Antibody Fv designs against an EF-hand domain-containing protein from Rhodobacterales

The starting design was an antibody Fv set against the helices, short strands and loops of this bacterial target.

Target sequence: MSYTEADIRIEALKELDASPTGTLTTAELITLLEARLSPTGQDAEILDDRSDTYFSQKVRNLVSHKDQSTSLQTRGLAIYNGDNESWTITDKGRAEVAALT

Starting design: VH: QVQLQESGPGLVKPSETLSLTCTVSGYSSSSSYSDGWIRQPPGKGLEWIGSIYRHDRTLYNPSLKTRVTISVDTSKNQFSLKLSSVTAADTAVYYCARAEYEKVSDSGRYEYAGVIWGQGTMVTVSS VL: QSALTQPPSASGSPGQSVTISCTGTSSDIGGNNYVSWYQQHPGKAPKLMIYEVSKRASGVPDRFSGSKSGNTASLTVSGLQAEDEADYYCSSTNIGGLEVFGGGTKLTVL

Backbone model:
């Protein structure tokens, strides 16, 4: 199944909420999301001259696009820390996940 | 401080279901926690069975997953283990444990604050 | 069986230092900071000594230290004392939230 960046924002927020610490690195998010979502088709393909998938690049795009109006950070749902390449969910982010269930 | 105590039958027949309860008592200032079960066959090492977080998020050891259920009864401050279709290989000391987390102020972030173990209960699988 | 490899035994004389290794994969050790060490005396529940690779649990003497290099975590016990004779287990909570233990190391104080 192919996933949009909007799908990945929601699913990443769910992983952060499910983490007891509320913090995951981008690499950890990729691992957890790949395991749970089982991407197929182009998302499962390896990028040319790289060792990572198109899906993994879509997760990394959450960081590249963190200042866009739809991002987790601009919406106050999670905060990105560049020093350790991690996302930390906020209380608002946890409330957002609770509202989805 | 929180204390954990395992309870349940010490003898279970082959092919039946092993059922244990962990009773949580005492007071904790911890904001969040994850509860789990670990076992140790006589003279052997520790094996993680599974954990439950927020009453409904379970993770199980893949080698046991088809036979394990962990559940919570919040009204009794208890969580439980059921292990189906037991054999002699399931003979072990069974421990319950609670990993505790403390909220870091003004955030959704929590820090690990340690783990509390029960004393363990021996379960023998024998005819 | 065990996803983490420990030597089955280690030994040292009082006052010496002993290092116990714990080797796993990049997902269990190398890329994972949720590595812990437990001490277990006979007939007792395990006791948390070290968590997050190198942090000492409350009440644990500073002669217990932890570290990691590549896919190997290490527990070092310096100033060895008789009460340090016990079994030691490493553990990892990997990225998927699954927990694994090492096979254990029996530490003998000579």
């Amino acid at each position: 199944m192919s996933y949009t960046e909007a799908d990945i924002r929601i699913e990443a927020l769910k992983e952060l909420d499910a983490s007891p610490t509320g913090t995951l690195t981008t690499a950890e998010l990729i691992t957890l999301l790949e395991a749970r979502l089982s991407p197929t088709g182009q998302d499962a393909e390896i990028l040319d001259d790289r060792s990572d998938t198109y899906f993994s690049q879509k997760v990394r795009n959450l960081v590249s696009h963190k200042d866009q109006s739809t991002s987790l950070q601009t919406r106050g749902l999670a905060i990105y820390n560049g020093d350790n390449e991690s996302w930390t969910i906020t209380d608002k982010g946890r409330a957002e996940v609770a509202a989805l269930t | 401080q929180v204390q954990l105590q395992e309870s349940g039958p010490g003898l279970v027949k082959p092919s039946e279901t092993l059922s244990l309860t962990c009773t949580v008592s005492g007071y904790s200032s911890s904001s969040s926690y994850s509860d789990g079960w670990i076992r140790q066959p006589p003279g052997k090492g520790l094996e993680w069975i599974g954990s439950i977080y927020r009453h409904d998020r379970t993770l199980y050891n893949p080698s046991l997953k088809t036979r394990v259920t962990i559940s919570v009864d919040t009204s009794k401050n208890q969580f439980s283990l059921k292990l189906s279709s037991v054999t002699a290989a399931d003979t072990a000391v069974y421990y319950c444990a609670r990993a505790e987390y403390e909220k870091v102020s003004d955030s959704g972030r929590y820090e690990y604050a340690g783990v509390i173990w029960g004393q363990g209960t021996m379960v023998t699988v024998s005819s | 069986q065990s996803a983490l490899t420990q030597p089955p035994s280690a030994s040292g004389s009082p006052g010496q230092s002993v290092t116990i290794s714990c080797t796993g994969t990049s997902s269990d050790i190398g890329g994972n900071n949720y590595v812990s060490w437990y001490q277990q005396h006979p007939g007792k529940a395990p006791k948390l000594m070290i968590y997050e690779v190198s942090k000492r649990a409350s009440g644990v003497p500073d002669r217990f230290s932890g570290s990691k290099s590549g896919n190997t975590a290490s527990l070092t016990v310096s100033g060895l004392q008789a009460e340090d004779e016990a079994d030691y287990y490493c553990s990892s909570t990997n990225i998927g939230g699954l927990e694994v233990f090492g096979g254990g190391t029996k530490l003998t104080v000579l």

Numbering is sequential along each chain, and binder residues are labelled heavy or light. The heavy chain made most of the contacts. In CDR-H2, heavy Arg54 and Arg57 formed salt bridges with target Asp17, and heavy Tyr53 lay against target Ala18 and Pro20. In CDR-H3, heavy Tyr101 and Tyr110 met the target's Pro20–Thr21 loop, while heavy Lys103, Gly108 and Arg109 engaged the stretch from target Thr88 to Arg94. Light Ile95 rested on target Glu28 and Thr31. All structures and changes in binding described here were computed, not measured.

The first step, light N32Y, left predicted affinity about level. The asparagine in CDR-L1 had no steady contact, and the tyrosine only grazed target Thr25, Ala27 and Glu28, while heavy Tyr53 slipped off target Ala18. The change was not kept.

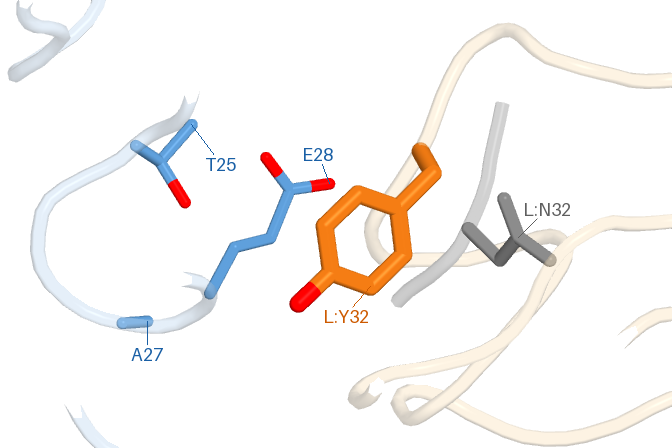
Light N32Y beside target Thr25, Ala27 and Glu28, with the old side chain gray, the new one orange and the target's residues blue. Dashes in these pictures mark polar contacts in a single prediction; the text counts only contacts that most of the models share.

Heavy Y101R brought a large predicted loss. The tyrosine had covered target Pro20 and Thr21, and with arginine the complex could not be placed reliably. A flexible, charged side chain was probably a poor substitute for a ring against proline.

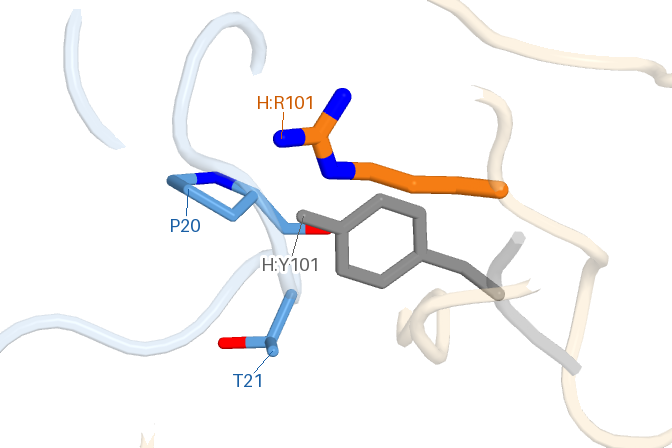
Heavy Y101R with target Pro20 and Thr21.

With light G97Q, predicted affinity rose sharply, and this became the working design. The glycine in CDR-L3 had offered no steady contact. Glutamine packed against target Leu24 and Leu32 and hydrogen-bonded to target Glu28, apparently suiting a spot where nonpolar surface adjoins an acid.

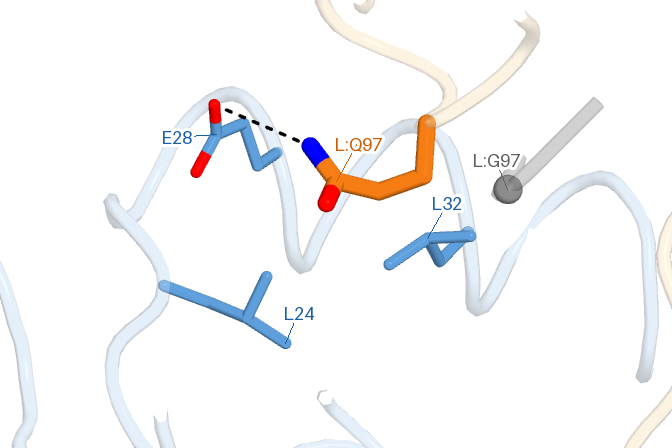
Light G97Q with target Leu24, Glu28 and Leu32.

Light I95N caused a steep fall in predicted affinity. Isoleucine had been lying on target Ala27, Glu28 and Thr31, whereas asparagine merely brushed target Leu24 and Glu28. Light Gln97 lost its hold on those same two residues, and heavy Arg54 lost a hydrogen bond to the backbone of target Asp17. The short polar side chain seemed to seat less well on the helix.

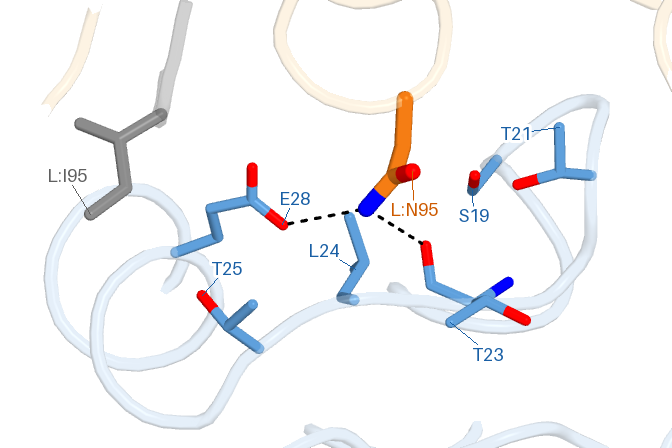
Light I95N, with the old binder laid onto the new pose, near target Leu24, Thr25 and Glu28.

Next came light G96L, a large predicted loss. Glycine had only skimmed target Thr31 and Leu32. Leucine packed against target Thr31, but neighbouring light Gln97 lost all its contacts, suggesting that the loop needed glycine's small size or backbone freedom.

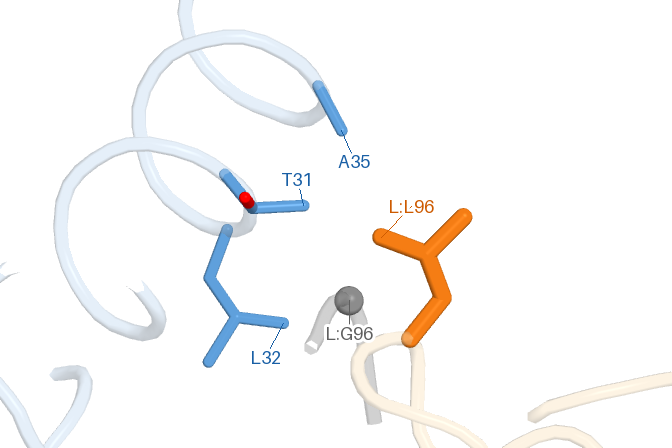
Light G96L with target Thr31, Leu32 and Ala35.

When light N32Y was tried again, now alongside light Gln97, predicted affinity fell a long way. Where asparagine had made no steady contact, tyrosine just reached target Glu28, and light Gln97 came away from target Leu24, Glu28 and Leu32. A previously neutral change had become costly, perhaps because there was now a contact to disturb.

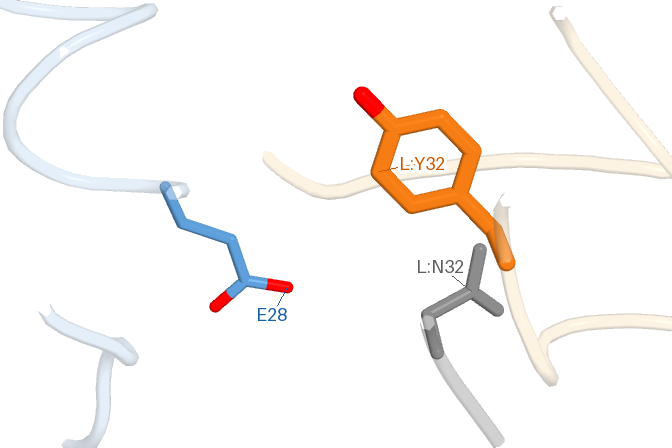
Light N32Y with target Glu28.

Heavy S32D + R54Y + Y110N, together with light I95G, gave a large predicted loss and no dependable model of the complex. The step removed the salt bridge from heavy Arg54 to target Asp17, the ring of heavy Tyr110 on target Thr21 and the packing of light Ile95. It also put an acid near target Pro20. No single change could be blamed.

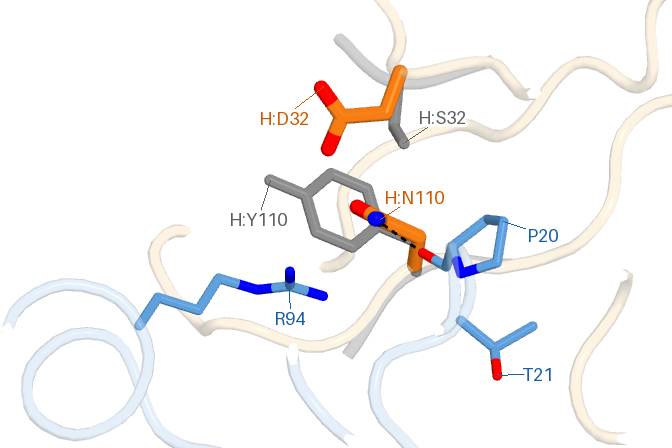
Heavy Y110N and S32D with target Pro20, Thr21 and Arg94.

Light I95L made little difference to predicted affinity and was not carried forward. Leucine kept the contact with target Ala27 but not those with target Glu28 and Thr31, so isoleucine's exact fit appeared dispensable.

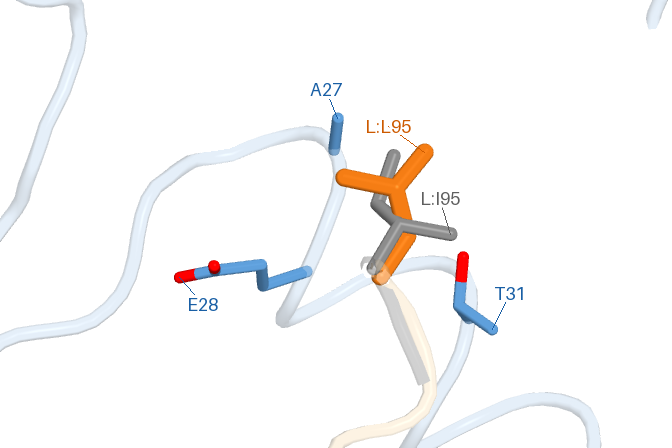
Light I95L with target Ala27, Glu28 and Thr31.

Predicted affinity dropped heavily with heavy K103Q + R109V and light I95N + G96F. Heavy Gln103 could not replace the lysine's salt bridge to target Asp91, and heavy Arg57 lost the bridge it had by then formed with target Glu15. Heavy Val109 still lay on target Thr88, light Asn95 on target Glu28 and Thr31, and light Phe96 reached target Thr31 and Ala35. Light I95N had already been costly alone, but each change's share here was unclear.

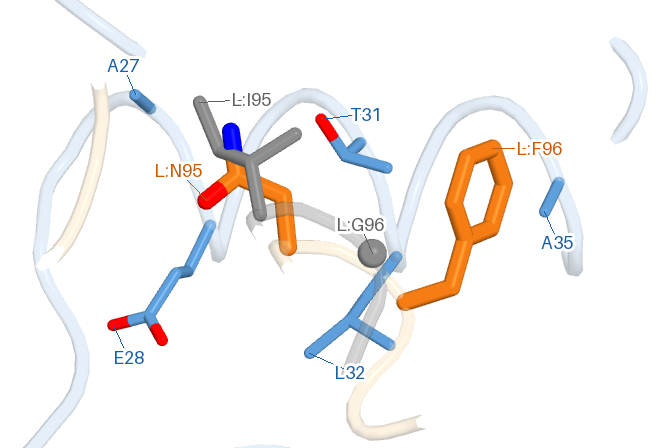
Light I95N and G96F with target Ala27, Glu28, Thr31, Leu32 and Ala35.

Heavy Y53N produced a clear predicted loss. The ring had rested on target Pro20, while asparagine made only glancing contact with target Ala18. Heavy Arg54 also lost its hydrogen bond to the backbone of target Asp17, so the ring may have helped position CDR-H2.

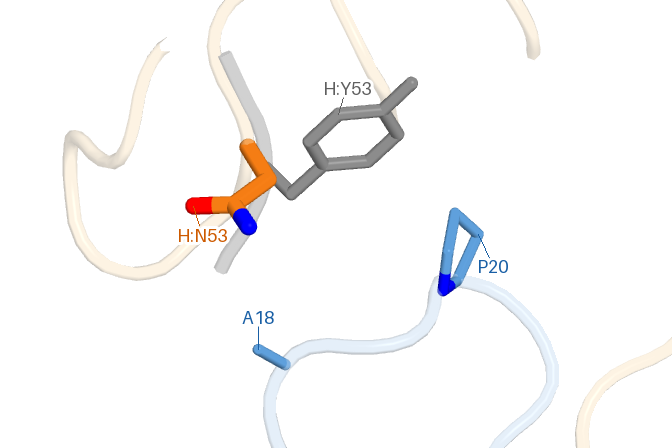
Heavy Y53N with target Ala18 and Pro20.

After light N32D, predicted affinity was far lower. Neither residue touched the target steadily, yet light Gln97 again lost all its contacts. Repulsion from target Glu28 was possible, but uncharged tyrosine had done the same in this background, so the contacts did not establish a cause.

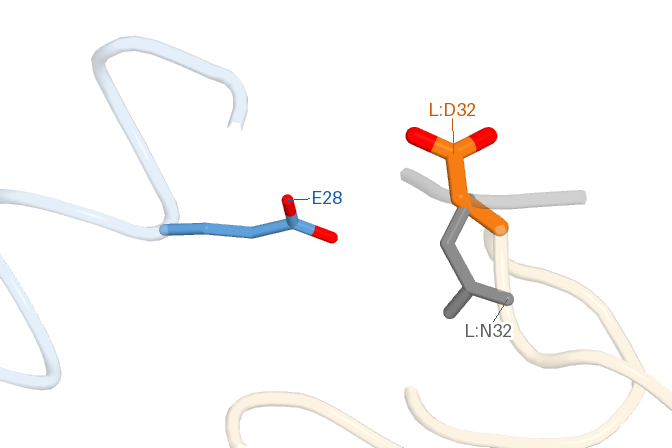
Light N32D with target Glu28.

Heavy R57D led to a large predicted loss. Arginine had bridged to target Glu15 and lain on target Ala18, despite the nearby positive charge of target Arg36. Aspartate scarcely reached target Ala18, and light Gln97 disengaged too. Pairing with the acid evidently mattered more than relieving the repulsion.

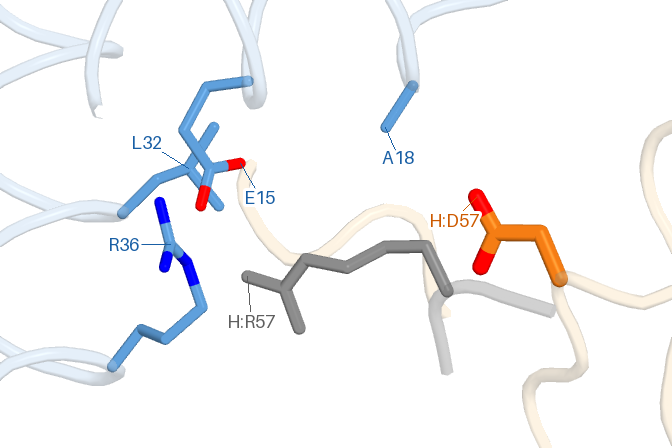
Heavy R57D with target Glu15, Ala18, Leu32 and Arg36.

For heavy S34G + Y53N + Y101F + S107Y, predicted affinity fell far, and no trustworthy pose emerged. The serines had been in light contact with target Pro20 and Asp91 respectively, and both tyrosines had lain on target Pro20. With so much altered, the step could not show whether phenylalanine alone would serve at heavy position 101.

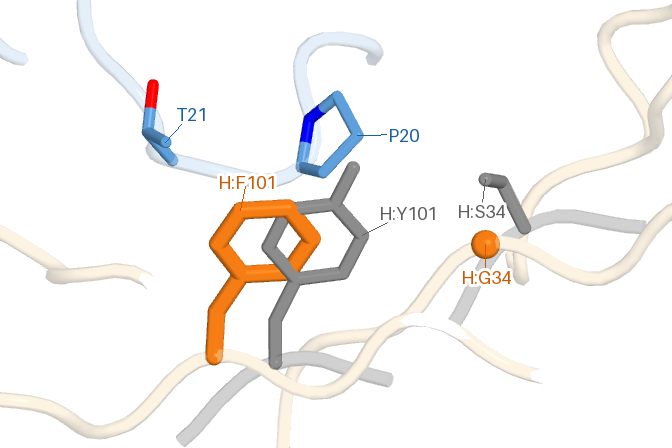
Heavy Y101F and S34G with target Pro20 and Thr21.

Heavy Y101L gave a large predicted loss. Leucine stayed on target Pro20 but let go of target Thr21, which heavy Tyr112 and light Tyr34 then contacted, and light Gln97 lost its hydrogen bond to target Glu28. Taken with the arginine result, this suggested that the site needed tyrosine's broad shape, beyond mere hydrophobicity.

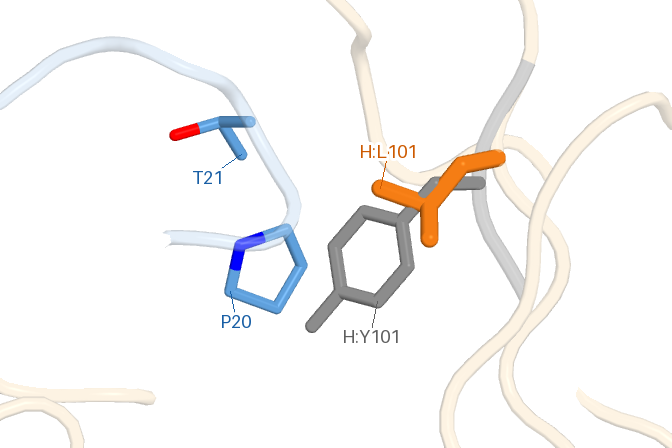
Heavy Y101L with target Pro20 and Thr21.

Light Y34K yielded a clear predicted gain and joined the working design. The tyrosine in CDR-L1 had hardly touched target Glu28, whereas lysine formed a salt bridge with it. The gain probably came from giving this acid a positive partner alongside light Gln97.

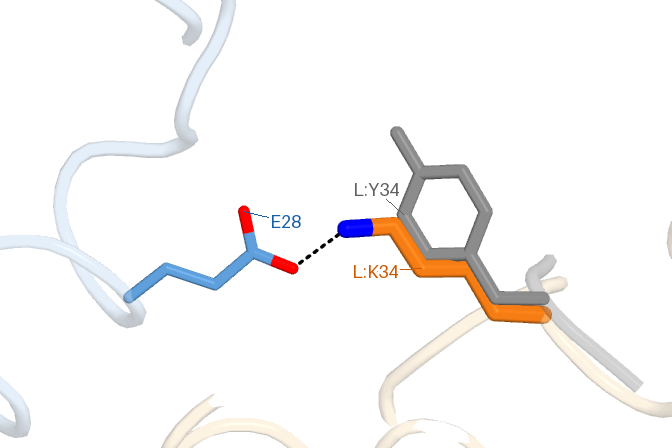
Light Y34K with target Glu28.

With heavy G108Q + R109E and light N32Y + I95E, predicted affinity rose clearly, and all four were carried forward. Heavy Gly108 had hydrogen-bonded through its backbone to target Arg94; glutamine instead packed on target Thr90 and bonded to the backbone of target Asp91. Heavy Glu109 kept arginine's packing on target Thr88 and added a hydrogen bond to it. Light Glu95 lay on target Ala27 and Glu28 as isoleucine had, and bonded to target Thr31, perhaps helped by a longer stem than asparagine's. Light Tyr32 now packed on target Glu28, where asparagine had made no steady contact. Heavy Lys103 lost its bridge to target Asp91. The gain could be credited only to the set.

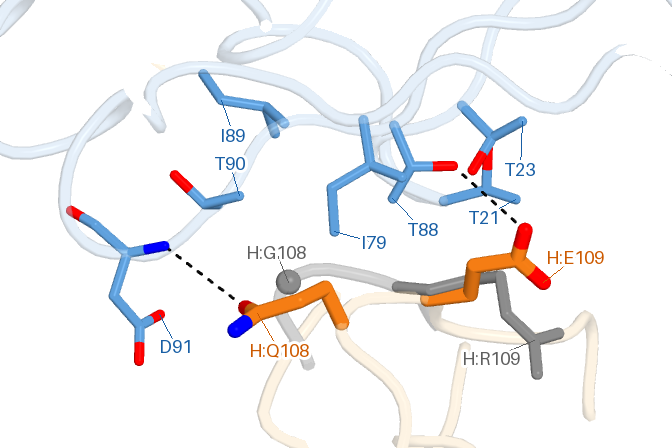
Heavy G108Q and R109E with target Thr88, Ile89, Thr90 and Asp91.

Light G96F lowered predicted affinity greatly. Phenylalanine packed on target Thr31 and Ala35, where glycine had made only faint contact with the helix. Heavy Lys103 regained its salt bridge, and heavy Tyr53 and light Glu95 added packing. However, heavy Leu59 left target Leu32, and heavy Arg54 and Glu109 lost hydrogen bonds to target Asp17 and Thr88. As with leucine, bulk here seemed to unsettle contacts elsewhere.

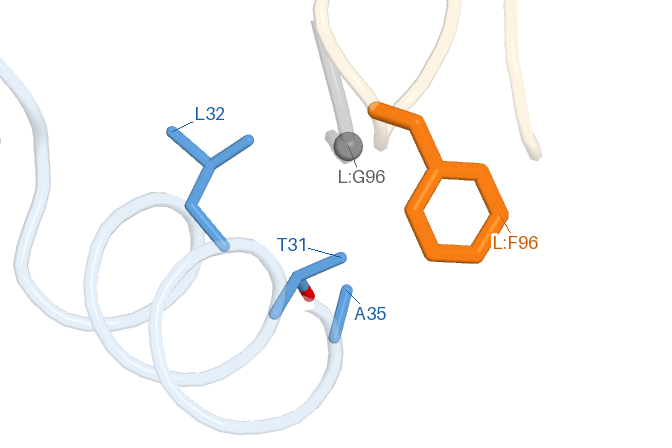
Light G96F with target Thr31, Leu32 and Ala35.

The best design overall carried heavy G108Q + R109E and light N32Y + Y34K + I95E + G97Q. Its interface was modelled with confidence, and its predicted affinity was far above that of the start.

Final design: VH: QVQLQESGPGLVKPSETLSLTCTVSGYSSSSSYSDGWIRQPPGKGLEWIGSIYRHDRTLYNPSLKTRVTISVDTSKNQFSLKLSSVTAADTAVYYCARAEYEKVSDSQEYEYAGVIWGQGTMVTVSS VL: QSALTQPPSASGSPGQSVTISCTGTSSDIGGYNKVSWYQQHPGKAPKLMIYEVSKRASGVPDRFSGSKSGNTASLTVSGLQAEDEADYYCSSTNEGQLEVFGGGTKLTVL

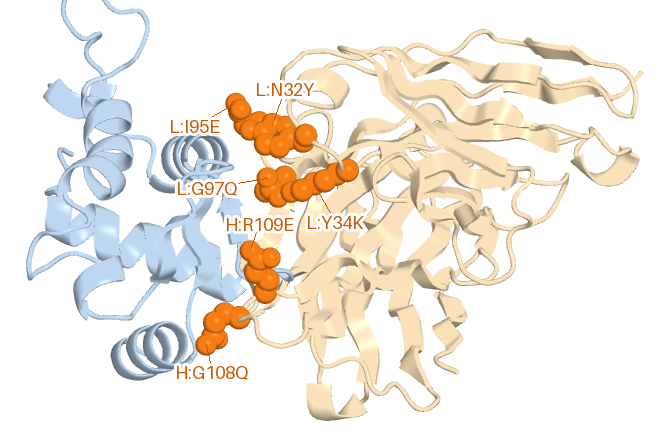
The final complex, with the target pale blue, the binder pale orange and side chains that differ from the start as orange spheres.

For this target, the predictions favored tyrosines at heavy 53 and 101 against the target's Pro20–Thr21 loop, and arginine at heavy 57 facing target Glu15. Heavy Arg54 on target Asp17 and heavy Tyr110 on target Thr21 were retained but never changed alone. The clearest predicted gains centred on target Glu28, with glutamine at light 97 bonding to it while covering target Leu24 and Leu32, and lysine at light 34 supplying the opposite charge. Light 95 accepted isoleucine or leucine. Glutamate there, tyrosine at light 32, and glutamine and glutamate at heavy 108 and 109 were favored only as a group, with light Lys34 present. The predictions argued against bulk at light 96, asparagine at light 95, acids at heavy 57 or light 32, and trading either heavy Tyr53 or Tyr101 for a non-aromatic residue. New contacts were a poor guide whenever they came at the expense of those made by light Gln97.